The target is bacterial methylated-DNA--protein-cysteine methyltransferase.

Target sequence: MEYTCGYSSPIGEMTMASDGTYLTGLWFNGQKYFGSTLEREHRYLPGEGGEGEIPVFARTKRWLDAYFAGMRPEPLPPLAPKGSPFRQKVWRALLQIPYGETVTYGEIAEQISGGKAGMSAQAVGGAVGHNPISIIIPCHRVLGSGGKLTGYAGGLEKKEYLLKLEGKERR

Starting antibody Fv, numbered sequentially along each chain: VH: EVKLVESGPELKKPGETVKISCKASGFTVADYVLNWVKQAPGKGLKWMGWISNVVPWETYADDFKGRFAFSLETSASTAYLQINNLKNEDTATYFCARQEGLGVELDYWGQGTTLTVSS VL: DIVMTQAPATLSVTPGDRVSLSCRASQSVRKRVYWYQQKSHESPRLLLKYASTLASGIPSRFSGSGSGSDFTLTINSVEPEDVGMYYCQNRFLIYSTFGGGTKLEIK

This is the structural model for those sequences.
């Protein structure tokens, strides 16, 4: 059984999803691929009911609150993003991008392939774009050549906001 | 305070198995990536890999694929390194190290477990 | 595979000296280099992250520089407590590699 709960961010409403133990989804409402991994049978938990019944929702909200406040967040909540083995491999690599840093699609492709020819930045781009856990799996930290934003499922304005926020690390 | 306390010295024979523990305090071990590092006597540091419980995944350096296994016992706040079919070349000190929660640097290290493998 | 090469293997110095330890990557790693100190019979300690950012609690006499393939750890004025091994590490996404280390000793 999957559950959903809303989250109000400074740049738009979001929806969290969980299997009861792990966070399985986090989307900006209206983003590309919204809810694409969400089970057809799922239960919406309004308000504090979701946070009280599903501890990972409360934890995710605390993480997001700190993140959007410009603070370095606490360690991540437990995650279980659904996807193909290739997508999973890309998302696990994304989780190793340090806060406030960026990488290119080509750099990810090289790491995933072990330096072997034939891995395309385009294939990696597809996996990055289908990230079901926005922000926490940091696909916004992936850039095109020359630092170009190129794309983001929530729109380039949100990507730019997230990158700028991480660059304003408090001192 | 963040601490990593590893199990005591081990003396083993070739072909045996060892399981080294790394007990964490001051943080929730399930929330961090844990790295393992080997240091043979008189030698430098050699990265072995890491384990994550955030998204369950283990990564091993090429030289440590096969006989080496990382695991976590989250209820005991303990990480483990198991080495099967021990060889003389496994004689070393083994460190566990915590990966910073937003970065990839190793900010806290265990004291090391000395393993001696001799016939 | 990225190889990290440190030089010199051993550096003998007098307290107060300004010293530089070299770390060279076999290919560009941008600024993805981390430095660790290991005193005798101790575990390693993080000194620098992202080539040049001091870790928490590290004295300001330590500094780092470099980008691409050539990196330097500098100790402004060596103190006797700085004796030990110094390792550079490249870490990018999944994989990591340590250099062979430089031993710093007092004459």
């Amino acid at each position: 059984m999957e559950y959903t709960c809303g989250y109000s961010s400074p740049i738009g409403e979001m929806t969290m999803a969980s299997d009861g133990t792990y966070l399985t989804g986090l989307w900006f409402n209206g983003q590309k691929y919204f809810g694409s991994t969400l089970e057809r049978e799922h239960r919406y938990l309004p308000g504090e009911g979701g946070e009280g019944e599903i501890p990972v929702f409360a934890r995710t909200k605390r993480w997001l609150d700190a993140y959007f406040a410009g603070m370095r967040p606490e360690p991540l909540p437990p995650l279980a993003p659904k996807g193909s083995p290739f997508r999973q491999k890309v998302w696990r690599a994304l989780l190793q991008i340090p806060y406030g840093e960026t990488v290119t699609y080509g750099e990810i492709a090289e790491q995933i392939s072990g330096g072997k020819a034939g891995m395309s930045a385009q294939a990696v781009g597809g996996a990055v774009g289908h990230n079901p856990i926005s922000i926490i799996i940091p696909c916004h930290r992936v850039l095109g050549s020359g630092g170009k934003l190129t794309g983001y499922a929530g729109g380039l304005e949100k990507k730019e906001y997230l990158l700028k926020l991480e660059g304003k690390e408090r001192r | 305070e963040v601490k990593l306390v590893e199990s005591g010295p081990e003396l083993k024979k070739p072909g045996e198995t060892v399981k080294i523990s790394c007990k964490a305090s001051g943080f929730t071990v399930a929330d961090y990536v844990l790295n393992w590092v080997k240091q043979a006597p008189g030698k430098g540091l050699k990265w072995m890999g890491w384990i994550s419980n955030v998204v369950p995944w283990e990564t091993y350096a090429d030289d440590f694929k096969g006989r080496f296994a990382f695991s976590l016992e989250t209820s005991a706040s303990t990480a483990y390194l198991q080495i099967n079919n021990l060889k003389n070349e496994d004689t070393a000190t083994y460190f566990c190290a915590r990966q910073e929660g937003l970065g990839v640097e190793l900010d806290y290290w265990g004291q090391g477990t000395t393993l001696t493998v001799s016939s | 595979d990225i190889v990290m090469t440190q030089a010199p293997a051993t550096l003998s110095v007098t307290p107060g000296d300004r010293v530089s330890l070299s770390c060279r990557a076999s290919q560009s790693v941008r600024k993805r280099v981390y430095w660790y100190q290991q005193k005798s019979h101790e575990s390693p300690r993080l000194l620098l992250k992202y080539a040049s950012t001091l870790a928490s609690g590290i004295p300001s006499r330590f500094s780092g520089s470099g980008s691409g393939s050539d990196f330097t750890l500098t100790i402004n004025s060596v103190e006797p407590e700085d004796v030990g091994m110094y390792y550079c590490q490249n870490r990018f996404l999944i994989y990591s590699t340590f250099g062979g280390g430089t031993k710093l000793e007092i004459k």

All structures and binding outcomes here are computed predictions rather than measurements.

## Trial 1: heavy V55L

Heavy V55, in CDR-H2, rests against target L79, R92 and L95. Does lengthening it to leucine make a better, worse or equivalent binder?

Result: A worse binder is predicted, so the starting design remains the running best. Leucine only grazes target L79 and Q88. Neighbors gain some contacts, but heavy V54 loses its backbone hydrogen bond to target L79, and heavy W57 leaves target R92. In this setting, the larger side chain seems to displace the loop.

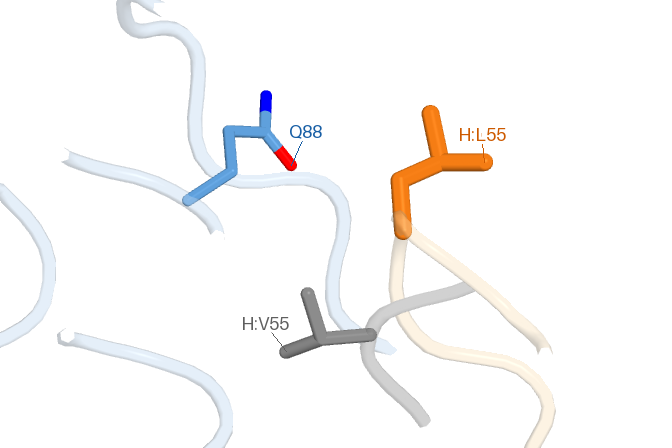
Heavy V55L near target Q88, with the old binder laid onto the new pose (old side chain gray, new orange, target blue). Each close-up shows one of several predicted models, with close polar atoms joined by dashes; a bond that most other predictions lack is treated as absent in the text.

## Trial 2: heavy W57S

Heavy W57, also in CDR-H2, lies against target K89 and R92. Does shrinking it to serine affect binding?

Result: It seems to: predicted binding improves, and the edit is carried forward in the running best. Serine still touches target R92, while light L93 loses contact with target Q96. A small polar residue may fit beside these basic helix residues more easily than a bulky ring.

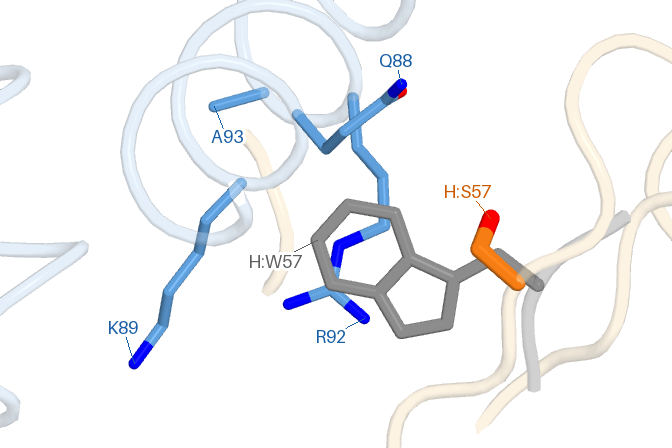
Heavy W57S with target Q88, K89, R92 and A93.

## Trial 3: heavy Q99Y

In CDR-H3, heavy Q99 hydrogen-bonds to target Q96. Is tyrosine here bad news for binding?

Result: Yes, predicted binding is far weaker than the running best's. Tyrosine finds no lasting partner, and heavy E100 and L102 both lose hold of target R72. The ring probably cannot reproduce the amide pairing and unsettles the rest of the loop.

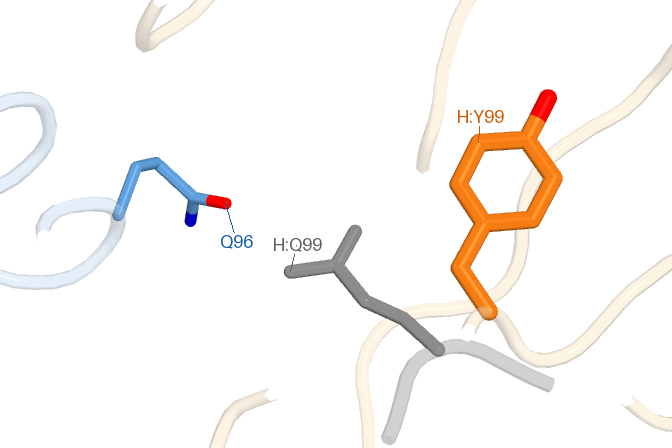
Heavy Q99Y with target Q96.

## Trial 4: heavy V104N

Heavy V104, in CDR-H3, sits against target P98. Is the asparagine variant better, worse or equivalent?

Result: It is predicted to bind worse than the running best. Asparagine hydrogen-bonds to the backbone of target Q96 but gives up the proline contact. The new bond probably does not repay the loss of nonpolar packing and the cost of stripping water from an amide.

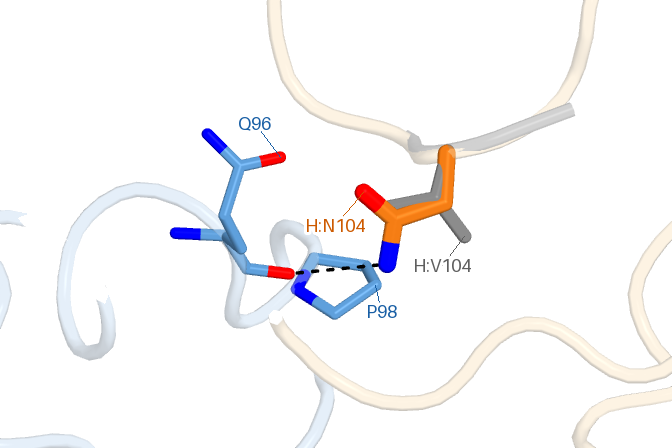
Heavy V104N with target Q96 and P98.

## Trial 5: heavy E100W

Heavy E100, in CDR-H3, forms a salt bridge with target R72. Does replacing it with tryptophan affect binding?

Result: It seems to: predicted binding weakens greatly, and the running best stands. Tryptophan leans on target R72, but this neutral contact appears to be a poor substitute for a pair of opposite charges.

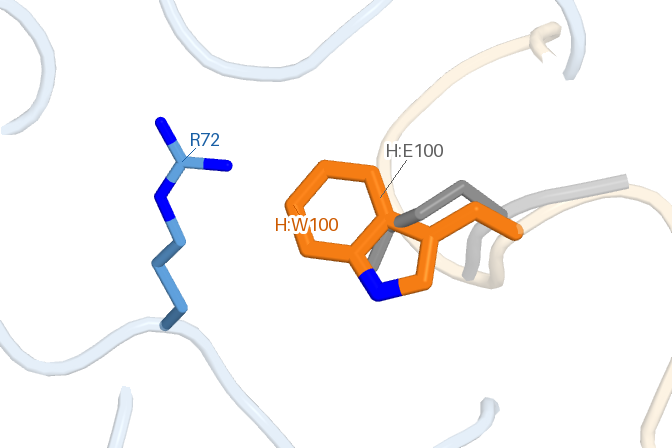
Heavy E100W with target R72.

## Trial 6: heavy E58W

Heavy E58, in CDR-H2, has no consistent contact with the target. Is a switch to tryptophan bad news?

Result: No, the prediction is neither good nor bad, and the running best keeps glutamate. Tryptophan does not engage the target either, which likely explains why such a large chemical change matters so little.

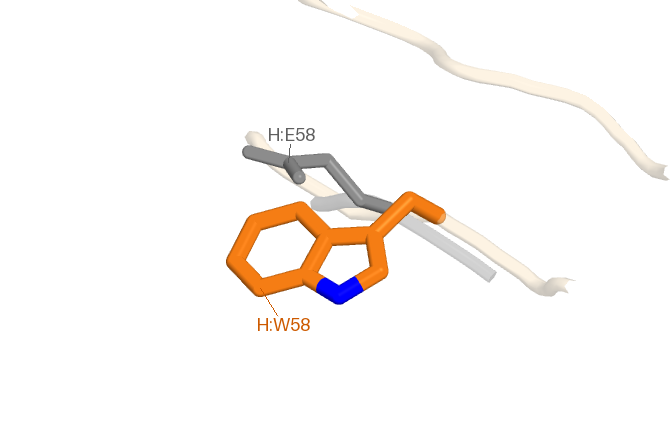
Heavy E58W, with no target residue close enough to be drawn.

## Trial 7: heavy E100R

Heavy E100 still pairs with target R72. Does reversing its charge with arginine give a better, worse or equivalent binder?

Result: A far worse binder is predicted, and the edit is dropped. The new arginine puts a positive charge near target R72, and heavy W50 loses contact with target Q96. Both replacements tried here remove the salt bridge, suggesting that the negative charge is what counts.

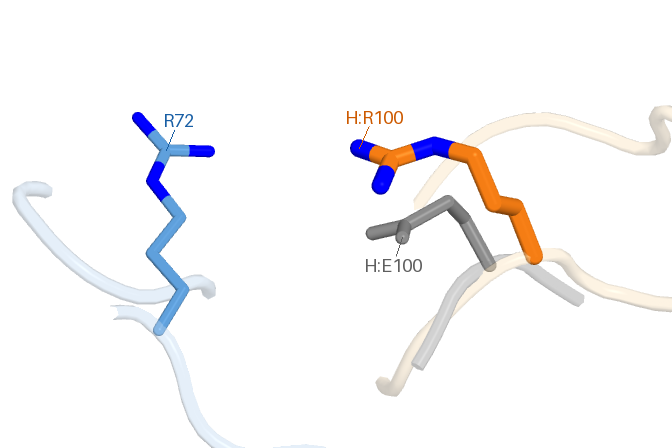
Heavy E100R with target R72.

## Trial 8: heavy V55L

In the running best, which carries heavy W57S, heavy V55 touches target L79, P81 and L95. Does leucine affect binding in this background?

Result: It seems to: predicted binding improves, making this the new running best. Leucine nestles against target P81, W91, R92 and L95, and the backbone of heavy P56 gains a hydrogen bond to target R92. Light L93 and I94 also gain contacts with target A93 and Q96, respectively.

The same edit was unfavorable in trial 1, and the only sequence difference is heavy W57S. Removing the tryptophan plausibly lets the loop seat leucine against the target's nonpolar patch.

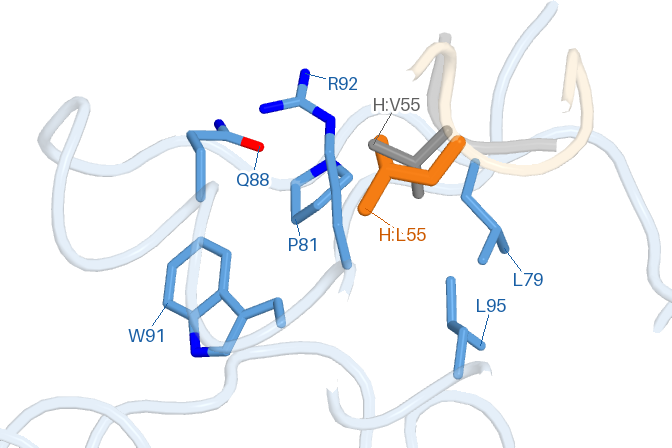
Heavy V55L with target L79, P81, Q88, W91, R92 and L95.

## Trial 9: light L93E

Light L93, in CDR-L3, fits against target A93, I108 and Q111. Is glutamate here bad news?

Result: Yes, binding is predicted to be far weaker than the running best's. The variant cannot be placed reliably on the target, so its contacts are unknown. Burying a charge against alanine and isoleucine would likely be costly.

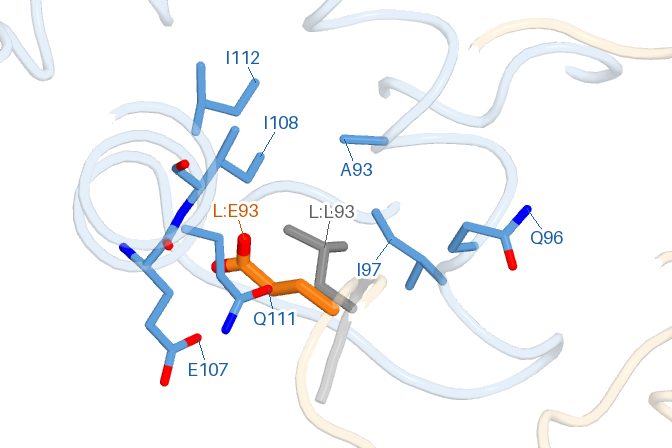
Light L93E, laid onto the earlier design's pose, with target residues including A93, I97, I108 and Q111.

## Trial 10: heavy L102Y

Heavy L102, in CDR-H3, touches target R72, P73 and Y99, and shares a backbone hydrogen bond with the last. Is tyrosine better, worse or equivalent?

Result: Worse in predicted binding, so the running best keeps leucine. Tyrosine retains those contacts and adds hydrogen bonds to the backbone of target P73 and E74. However, CDR-H2 contacts rearrange, and heavy L55 loses target P81 and W91. Accommodating the ring may shift the binder enough to outweigh the local gains.

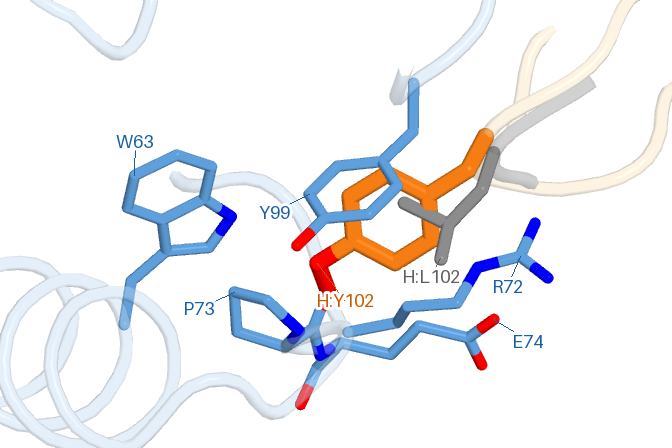
Heavy L102Y with target W63, R72, P73, E74 and Y99.

## Trial 11: light Y50H

Light Y50, in CDR-L2, lies against target E101 and R170. Does histidine here affect binding?

Result: It doesn't appear to: predicted binding is about the same, and the running best is unchanged. Histidine hydrogen-bonds to target E101, which may offset the packing lost with the larger ring.

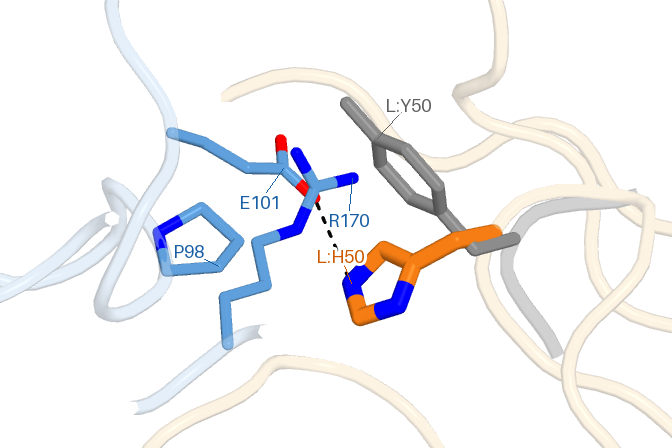
Light Y50H with target P98, E101 and R170.

## Trial 12: light L93P

Light L93 spans target helix residues A93, I108 and Q111. Is a change to proline bad news?

Result: Yes, predicted binding falls far below the running best's. Proline keeps only the contact with target Q111, and light I94 loses target Q96. Like glutamate, proline probably fails to supply leucine's nonpolar reach, and its rigid backbone may also distort the loop.

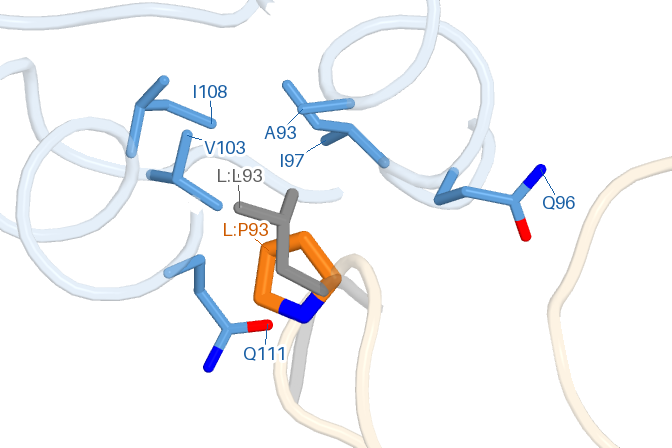
Light L93P with target A93, Q96, I97, V103, I108 and Q111.

## Trial 13: light R30K

Light R30, in CDR-L1, forms a salt bridge with target E107 and a hydrogen bond to the backbone of target T102. Is lysine better, worse or equivalent?

Result: Roughly equivalent in predicted binding, so the running best keeps arginine. Lysine preserves the salt bridge, though the hydrogen bond and some CDR-L3 packing disappear. The positive charge seems to be the more important feature.

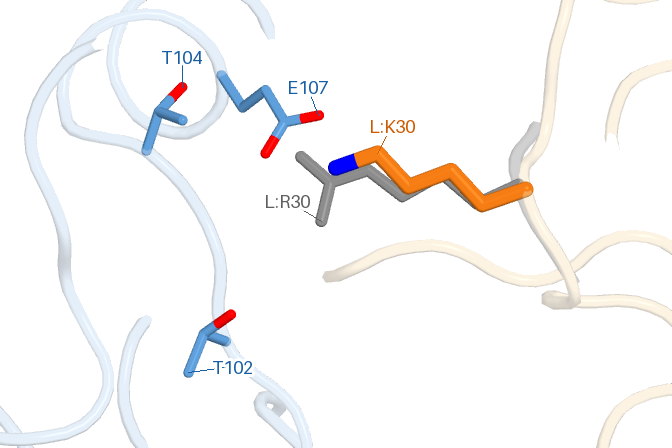
Light R30K with target T102, T104 and E107.

## Trial 14: heavy L102D

Heavy L102 sits among target R72, P73 and Y99, bonded backbone to backbone with the tyrosine. Does aspartate here affect binding?

Result: It seems to: predicted binding weakens, and the running best stands. Aspartate keeps target P73 and forms a salt bridge with target R72, but loses target Y99. Heavy E100 also loses its own bridge to that arginine, so one charge pair merely replaces another. Together with trial 10, this suggests that leucine's fit matters more than added polar bonds.

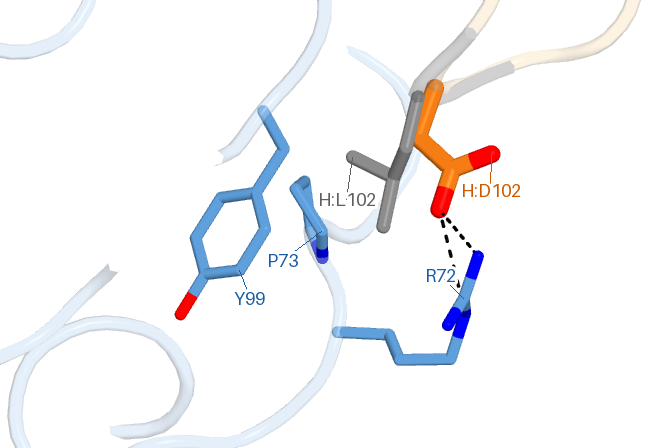
Heavy L102D with target R72, P73 and Y99.

## Trial 15: heavy G103D

Heavy G103, in CDR-H3, only brushes target P98. Is aspartate here bad news?

Result: Yes, predicted binding is weaker, and the edit is dropped. Aspartate makes fuller contact with target P98, while light I94 loses target Q96. These contacts do not clearly explain the outcome; the loop may need glycine's flexibility.

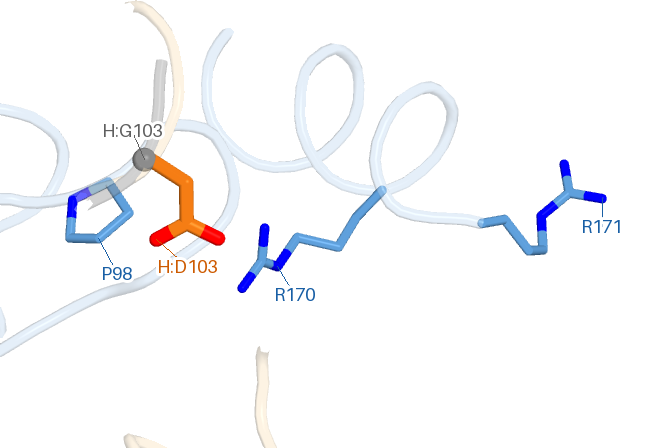
Heavy G103D with target P98, R170 and R171.

## The overall best

The best design carries heavy V55L/W57S and is predicted to bind far better than the start, with a confidently modelled interface.

Final sequence: VH: EVKLVESGPELKKPGETVKISCKASGFTVADYVLNWVKQAPGKGLKWMGWISNVLPSETYADDFKGRFAFSLETSASTAYLQINNLKNEDTATYFCARQEGLGVELDYWGQGTTLTVSS VL: DIVMTQAPATLSVTPGDRVSLSCRASQSVRKRVYWYQQKSHESPRLLLKYASTLASGIPSRFSGSGSGSDFTLTINSVEPEDVGMYYCQNRFLIYSTFGGGTKLEIK

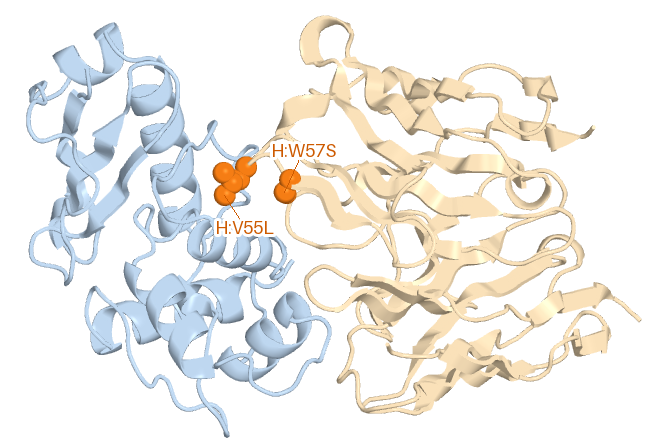
The final complex, with the target pale blue, the binder pale orange and the side chains of heavy V55L/W57S as orange spheres.

## What this target wants

The predictions favor medium-sized nonpolar side chains at the packing sites: light L93 against target A93 and I108, heavy L102 against target P73 and Y99, and heavy V104 against target P98. Leucine at heavy position 55, facing target P81, W91 and L95, is favored when heavy position 57 holds serine, but not when it holds tryptophan.

They also favor matched polar partners: heavy Q99's amide for target Q96, heavy E100's negative charge for target R72, and probably a positive charge at light position 30 for target E107. Heavy position 58 and light position 50 tolerate the edits tried.

To preserve predicted binding, avoid removing the charge of heavy E100, placing tyrosine at heavy position 99 or 102, putting proline at light position 93, or replacing heavy G103 with aspartate. Avoid trading nonpolar packing for polar side chains as well, even when the trade brings a new hydrogen bond or salt bridge.